A nanobody against a Steroidobacter DsbD domain

The nanobody covered a surface of neighboring strands and their adjoining loops, rich in lysine and arginine, on a protein-disulfide reductase DsbD domain-containing protein from Steroidobacter. All structures and effects on binding described here were computed, and none has been tested experimentally.

Target sequence: MRLRNLLLATVATLISTTAVHANDADTAVKWQWRVEPSAVKPGEDAEIIFSAAIPEGFILYSSDFSAELGPRPAKFSYEARDDIEIKGPIAAVESKRKKDKVFGSEYSYFANRAEFRQKVRVLKSDTTLTGRIDGQTCQEKDGVCLLFKEPFSIRLN

Starting nanobody: QVQLQESGGGLVQAGGSLRLSCAASGSPPNVEPRDWDRQAPGKQRELVATIEVPGIIIYADSVKGRFTISRDNAKNTVYLQMNSLKPEDTAVYYCNAAVEDGGGQYILYWGQGTQVTVSS

Predicted structure:
Amino acid sequence: MRLRNLLLATVATLISTTAVHANDADTAVKWQWRVEPSAVKPGEDAEIIFSAAIPEGFILYSSDFSAELGPRPAKFSYEARDDIEIKGPIAAVESKRKKDKVFGSEYSYFANRAEFRQKVRVLKSDTTLTGRIDGQTCQEKDGVCLLFKEPFSIRLN
Amino acid sequence: QVQLQESGGGLVQAGGSLRLSCAASGSPPNVEPRDWDRQAPGKQRELVATIEVPGIIIYADSVKGRFTISRDNAKNTVYLQMNSLKPEDTAVYYCNAAVEDGGGQYILYWGQGTQVTVSS
Repeated sequence: MRLRNLLLATVATLISTTAVHANDADTAVKWQWRVEPSAVKPGEDAEIIFSAAIPEGFILYSSDFSAELGPRPAKFSYEARDDIEIKGPIAAVESKRKKDKVFGSEYSYFANRAEFRQKVRVLKSDTTLTGRIDGQTCQEKDGVCLLFKEPFSIRLN
Repeated sequence: QVQLQESGGGLVQAGGSLRLSCAASGSPPNVEPRDWDRQAPGKQRELVATIEVPGIIIYADSVKGRFTISRDNAKNTVYLQMNSLKPEDTAVYYCNAAVEDGGGQYILYWGQGTQVTVSS
């Protein structure tokens, strides 16, 4: 696996070498991902763990709220495949809730770090899952918001 | 199955204009394309423009002021008006949509793309 390069002491850390570059490194969310267990055989279940490091002073909106108006929830989208089964919605781990002052709706968010988990079943060997994370961050103090689209490519076995 | 159909590409001289369209059809209904991405030869695919509901619009810095994204909700069609085209705008342009599959997950679909070539 190719993801030890973040130098974070995480379980079986894998770093996708996608060409995602933070335009301004101080304000961009930094994503990494891993798979548990790290070597999944066909017919087995696995969990993809997405981790985000969120710049100081920013929040990242979570995936576990609905928004017709206001903050945009994180959305995890996967390219269509027949060799991987996506099992249910992405799960946000310990997101915080707050009421939006402008739109009055409740939203969920993270500060500092975020974690999301996606259950999958691997159906074939030599399987790579590709997709994209769409989301929004905002600076808490000034209310400046950024939309992002983070592509990912994750080797499952 | 969702189908995304881009159209409106072509060859144009620098300074010219093109209007791209992307219409969604198929099942489930209410799939809404809202993004334009592009991929130049030898480069990574990049975001060009997004139009979020309700009307939050984001452009890549390289196209800001020259490109305009819009939607026709009745036709379920997203447009990209490209003015003051430059040779560096040469790329295949893609629209995309994320489709909830009934199990609470999203599947990302792309159109086949439309070529835009800007000659100097």

Numbering is sequential along each chain, with no antibody scheme applied. At the start, the binder's CDR3 lay along a target strand, Tyr106 and Leu108 making backbone hydrogen bonds to the target's Tyr78. Each mutant was compared with the parent, the best design up to that point.

The first mutant had alanine in place of Ile107, with a predicted effect that was about neutral for binding. The CDR3 isoleucine had rested on the target's Ala80, whereas alanine only grazed Ser77 and Tyr78 in a shifted pose. That packing apparently contributed little, and the parent was retained.

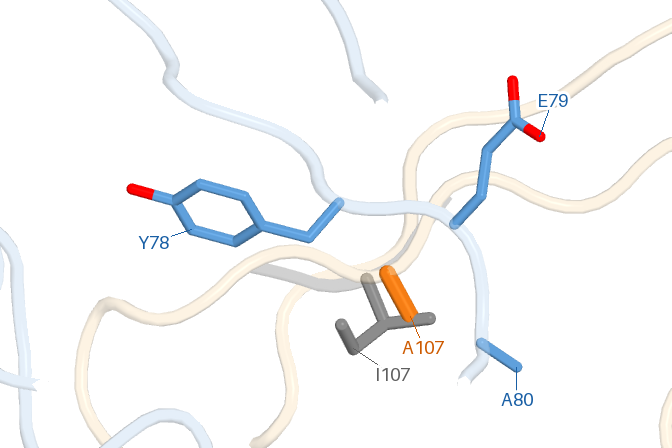
Alanine in place of Ile107 near the target's Tyr78, Glu79 and Ala80, with the old side chain gray, the new one orange and target residues blue. In every panel, a dashed line is a polar contact in that particular model; a bond that most other predictions lack is treated as absent in the text.

Binding-wise, the mutant with proline in place of Asp35 and lysine in place of Gly104 was predicted to be severely impaired. Asp35, in CDR1, had formed salt bridges with the target's Arg132 and Lys149, and proline made no lasting contact. Lys104, like glycine, only brushed the target's Pro89. Lost charge pairing was the likelier cause, though neither substitution was tried alone.

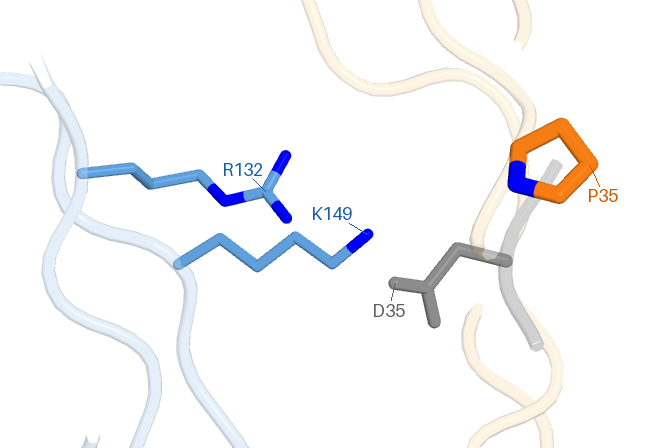
Proline in place of Asp35, with the target's Arg132 and Lys149.

The mutant with asparagine in place of Tyr106 was dropped, as it was predicted to bind worse. Asparagine kept the backbone pairing and the contacts with the target's Lys75 and Ser77, even adding a hydrogen bond to the Phe76 backbone. A small polar group probably could not replace a broad ring lying against the strand.

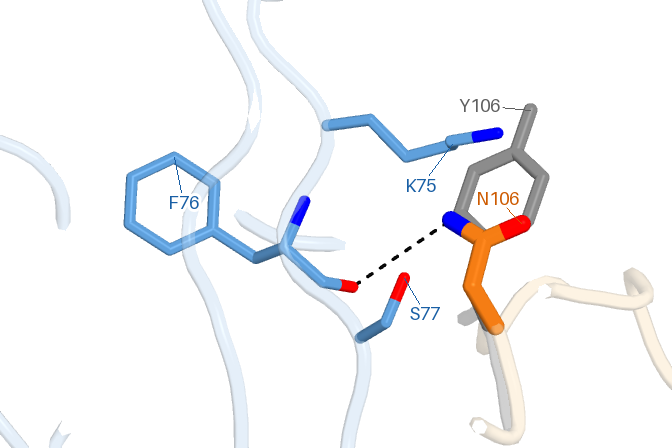
Asparagine in place of Tyr106, with the target's Lys75, Phe76 and Ser77.

Proline in place of Ala98, with leucine in place of Tyr106, was computed to be highly unfavorable for binding. Leucine preserved the tyrosine's contacts, and position 98 still scarcely touched the target, so the contacts left the loss unexplained. The missing ring or a proline-distorted CDR3 could have been responsible.

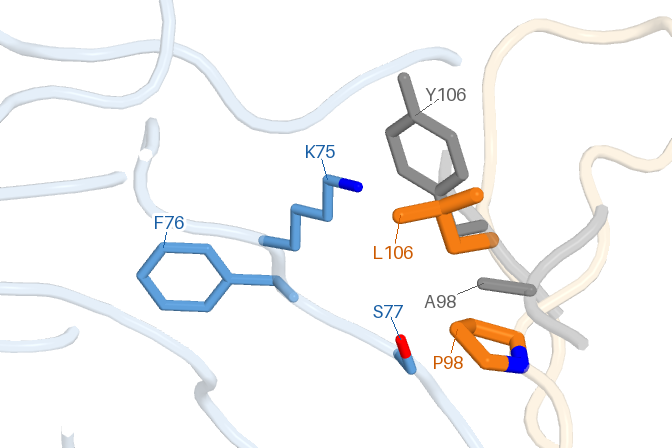
Leucine in place of Tyr106 and proline in place of Ala98, with the target's Lys75, Phe76 and Ser77.

For the mutant with proline in place of Thr50 and alanine in place of Gly103, modeled binding was impaired. Before and after, position 50 in CDR2 just grazed the target's Lys149, and position 103 its Gly88 and Pro89. The pose moved, perhaps because both substitutions restricted the backbone.

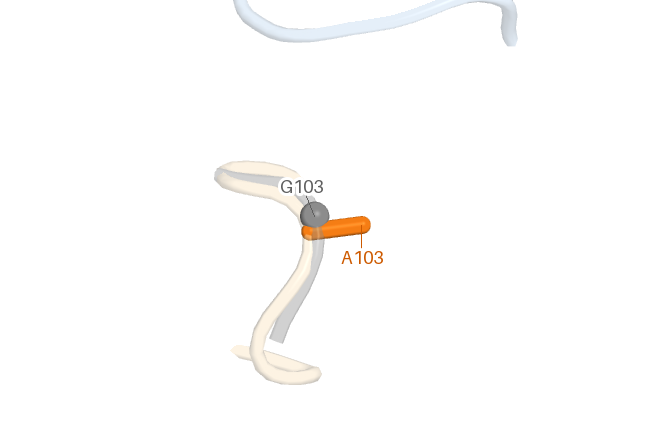
Alanine in place of Gly103, with the old binder laid onto the new pose and no target residue close enough to draw.

The mutant with arginine in place of Asn96 and valine in place of Ile107 was discarded for much weaker predicted binding. Asn96, in CDR3, had hydrogen-bonded to the target's Arg132, and the new complex could not be modeled reliably. Since position 107 had tolerated alanine, suspicion fell on placing one arginine beside another.

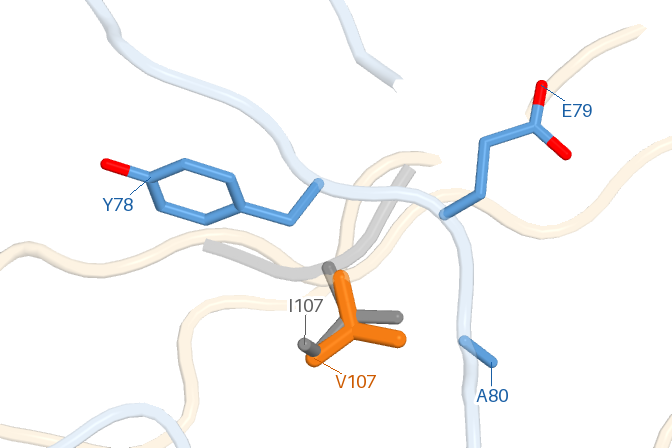
Valine in place of Ile107, with the target's Tyr78, Glu79 and Ala80.

With leucine in place of Gly104 and glutamine in place of Leu108, the predicted effect on binding was strongly unfavorable. Leu108 had lain against the target's Ser77, Glu79 and Arg132. Glutamine hydrogen-bonded to Ser77 but left Arg132, while Leu104 hardly touched the target. In the shifted pose, the binder's Asn96 lost its bond to Arg132 and Asp35 its bridge to Lys149, which may have outweighed the new bonding.

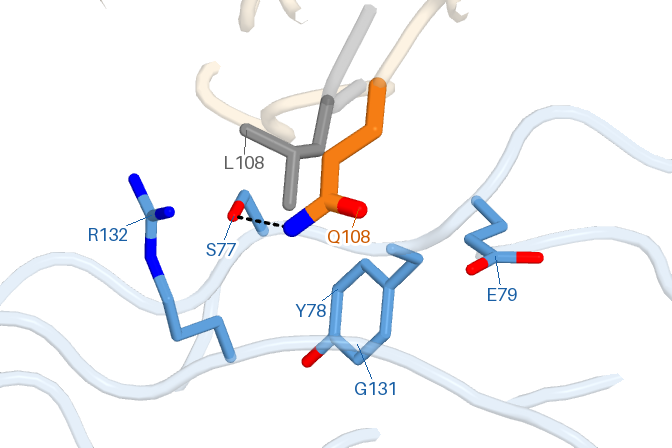
Glutamine in place of Leu108, with the target's Ser77, Tyr78, Glu79, Gly131 and Arg132.

Binding-wise, the mutant with alanine in place of Tyr106 was predicted to be greatly impaired. With the ring that had covered the target's Lys75 and Ser77 removed, no dependable pose emerged. This single substitution suggested that the side chain itself anchored CDR3, since alanine could in principle make the same backbone bonds.

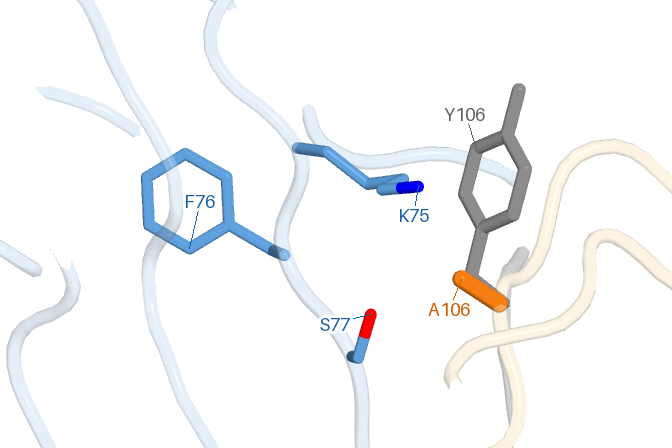
Alanine in place of Tyr106, with the target's Lys75, Phe76 and Ser77.

The mutant with methionine in place of both Tyr106 and Leu108 was set aside, being expected to bind far worse. Backbone pairing survived, but Met106 lost the target's Lys75 and Met108 its Arg132. The binder's Asn96 also let go of Arg132, and its Glu52 approached the like-charged target Asp134. Flexible hydrophobic chains seemed poor stand-ins for the original pair.

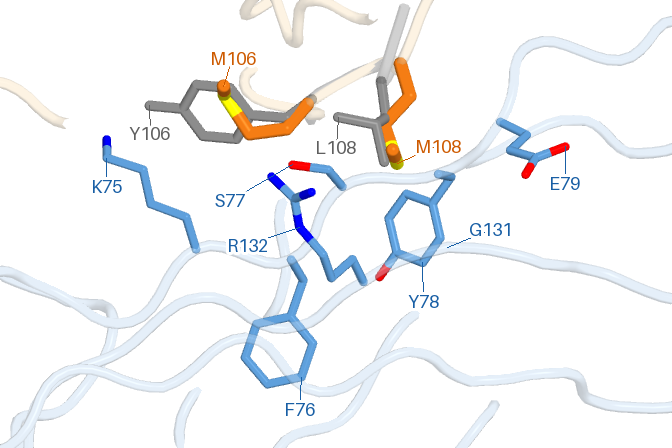
Methionine in place of Tyr106 and Leu108, with the target's Lys75 through Glu79, Gly131 and Arg132.

Threonine in place of Asn96, with proline in place of Gly104, was modeled as very unfavorable for binding. Threonine kept the hydrogen bond to the target's Arg132, and proline settled against Gly88 and Pro89, though the binder's Gln105 lost Gly88. These contacts hardly explained the loss, but proline may have strained a turn suited to glycine.

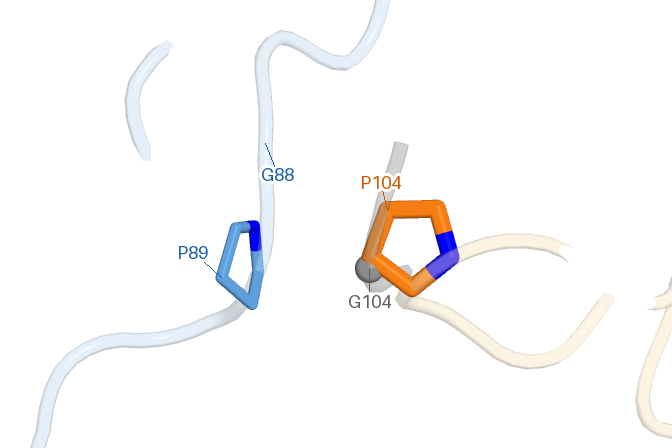
Proline in place of Gly104, with the target's Gly88 and Pro89.

In the mutant with glutamate in place of both Thr50 and Ile58, predicted binding was badly impaired. Glu50 gained a salt bridge to the target's Lys149, but Glu58 now lay against Leu147, where the CDR2 isoleucine had been. Charge on a hydrophobic contact, or crowding of acids near the binder's Asp35, may have cost more than the bridge returned.

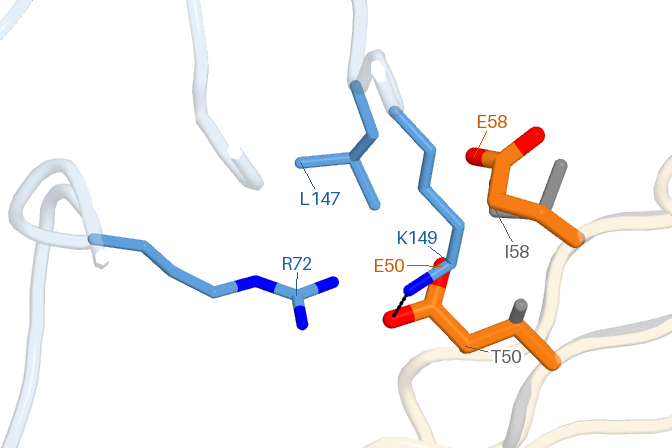
Glutamate in place of Thr50 and Ile58, with the target's Arg72, Leu147 and Lys149 and the old binder laid onto the new pose.

The mutant with asparagine in place of Gly104 and arginine in place of Tyr109 was dropped for weaker predicted binding. Position 104 still only skimmed the target's Pro89, and arginine gave up the tyrosine's faint touch on Ala80. The binder moved, its framework Leu47 leaving Lys149 as Glu52 and Ile56 reached Leu147. No clear cause stood out.

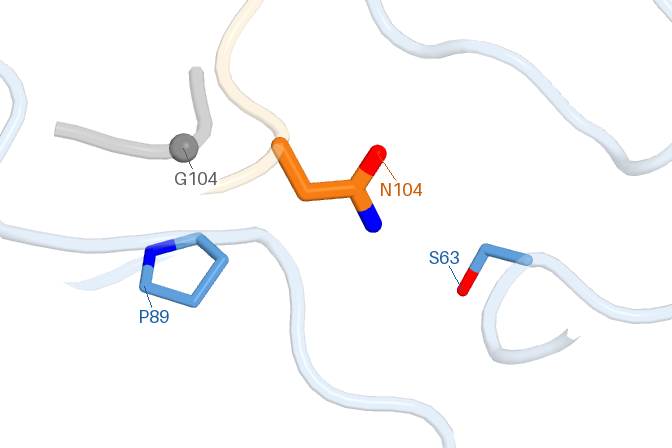
Asparagine in place of Gly104, with the target's Ser63 and Pro89.

Aspartate in place of Pro33 had a favorable predicted effect on binding. The CDR1 proline had made no consistent contact, whereas aspartate formed a salt bridge with the target's Lys75, and the adjusted pose brought the binder's Ile56 against Arg72. An acid here plausibly complemented the basic surface without sacrificing any packing. This mutant became the parent.

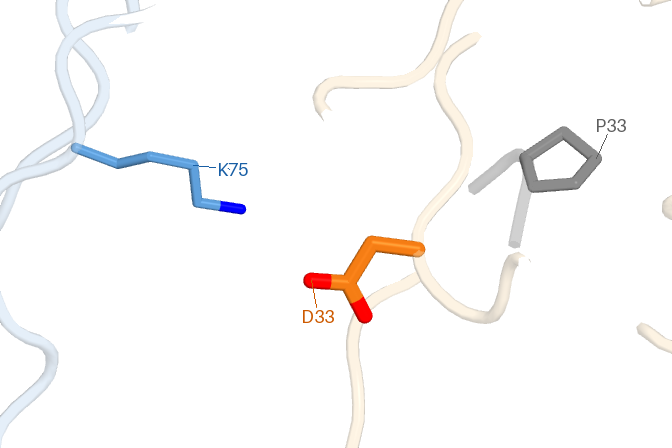
Aspartate in place of Pro33, with the target's Lys75 and the old binder laid onto the new pose.

Binding-wise, the mutant with glutamate in place of Asp35 and leucine in place of Tyr59 was computed to be impaired, and the parent stayed. Glutamate kept the bridges to the target's Arg132 and Lys149, but Leu59 lost a marginal contact with the target's Leu7, and the binder's framework Trp110 lost its hydrogen bond to Glu79. Preserving the charge was not enough, though either substitution could have been at fault.

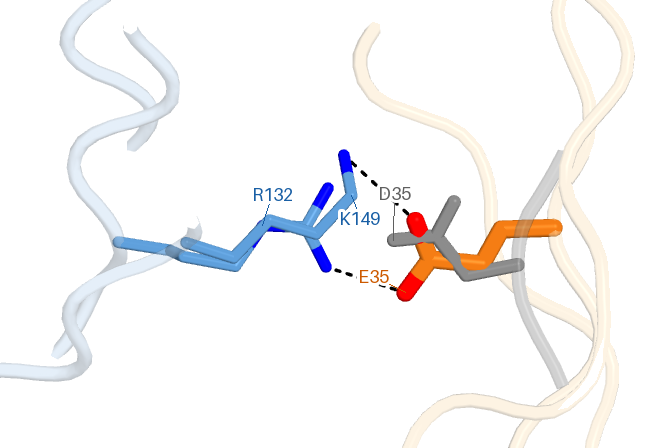
Glutamate in place of Asp35, with the target's Arg132 and Lys149.

The mutant with isoleucine in place of Gln105 and phenylalanine in place of Ile107 was a keeper, predicted to bind better. Ile105 gave up a hydrogen bond to the backbone of the target's Ile86 but still packed against Ile86 and Gly88. Phe107 reached beyond Ala80 to Tyr78 and Ile86. Together they probably covered this nonpolar patch more fully, and both entered the parent.

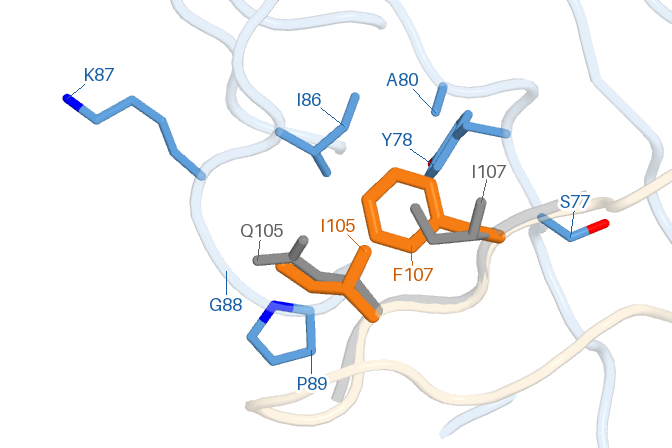
Isoleucine in place of Gln105 and phenylalanine in place of Ile107, with target residues including Tyr78, Ala80, Ile86 and Gly88.

Phenylalanine in place of Ile58, with leucine in place of Ala98, was predicted to be roughly neutral for binding. Phe58 stayed on the target's Leu147, and Leu98 pressed on Lys75 and Ser77, which alanine had only grazed. However, the binder's Asn96 lost Arg132, and Leu108 lost Ser77 and Gly131. Gains and losses seemed to cancel, and the parent stood.

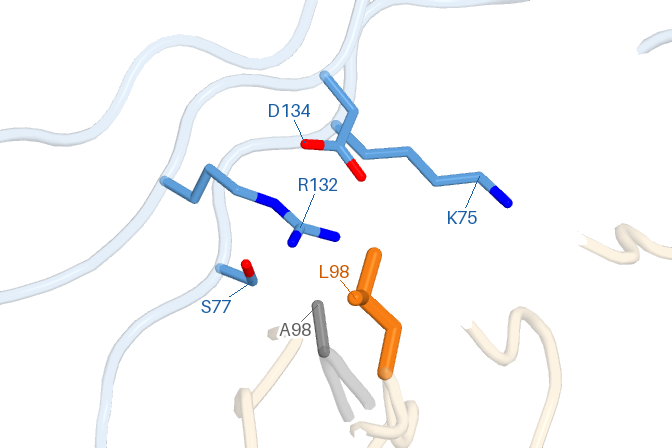
Leucine in place of Ala98, with the target's Lys75, Ser77, Arg132 and Asp134 and the old binder laid onto the new pose.

For the mutant with leucine in place of Glu52 and methionine in place of Asp101, modeled binding was improved, and both were kept. In CDR2, Glu52 had been bridging to the target's Lys149, whereas leucine packed against Arg72, presumably on its aliphatic stem. Position 101 had no stable contact either way, so leucine was the likelier contributor, though it was not isolated.

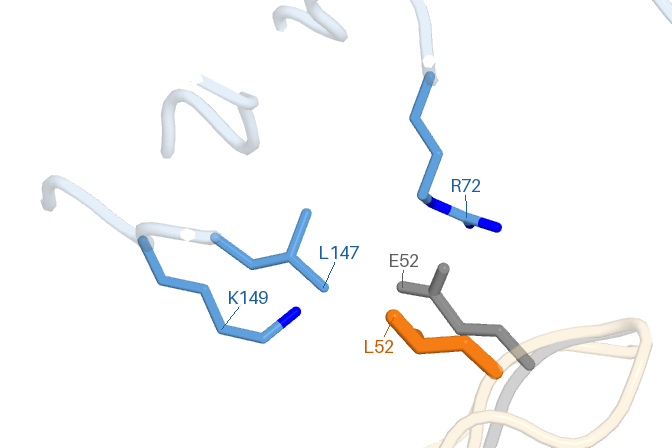
Leucine in place of Glu52, with the target's Arg72, Leu147 and Lys149.

That mutant was the best overall, carrying Asp33, Leu52, Met101, Ile105 and Phe107. It had a confidently modeled interface and was predicted to bind far better than the starting nanobody.

Final nanobody: QVQLQESGGGLVQAGGSLRLSCAASGSPPNVEDRDWDRQAPGKQRELVATILVPGIIIYADSVKGRFTISRDNAKNTVYLQMNSLKPEDTAVYYCNAAVEMGGGIYFLYWGQGTQVTVSS

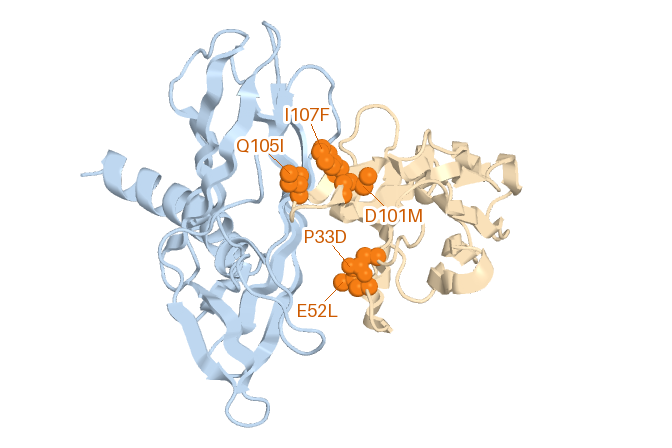
The whole final complex, with the target pale blue, the binder pale orange and side chains that differ from the start as orange spheres.

Against this target, the predictions favored a CDR3 paired with the backbone of the target's Tyr78, with tyrosine at binder position 106 over Lys75 and Ser77, leucine at 108 against Arg132, and hydrophobic bulk at 105 and 107 around Ile86. They favored aspartate at 33, facing the target's Arg72 and Lys75, and at 35, facing Arg132 and Lys149. Support came from hydrophobic residues at 52 and 58, on the target's Arg72 and Leu147, and from hydrogen bonds of the binder's Asn96 to Arg132 and Trp110 to Glu79. Above all, they argued against shrinking Tyr106. On the weaker evidence of paired substitutions, they also disfavored replacing Asp35, Gly104 or Leu108, putting arginine at 96, adding prolines, and placing acids at 50 and 58.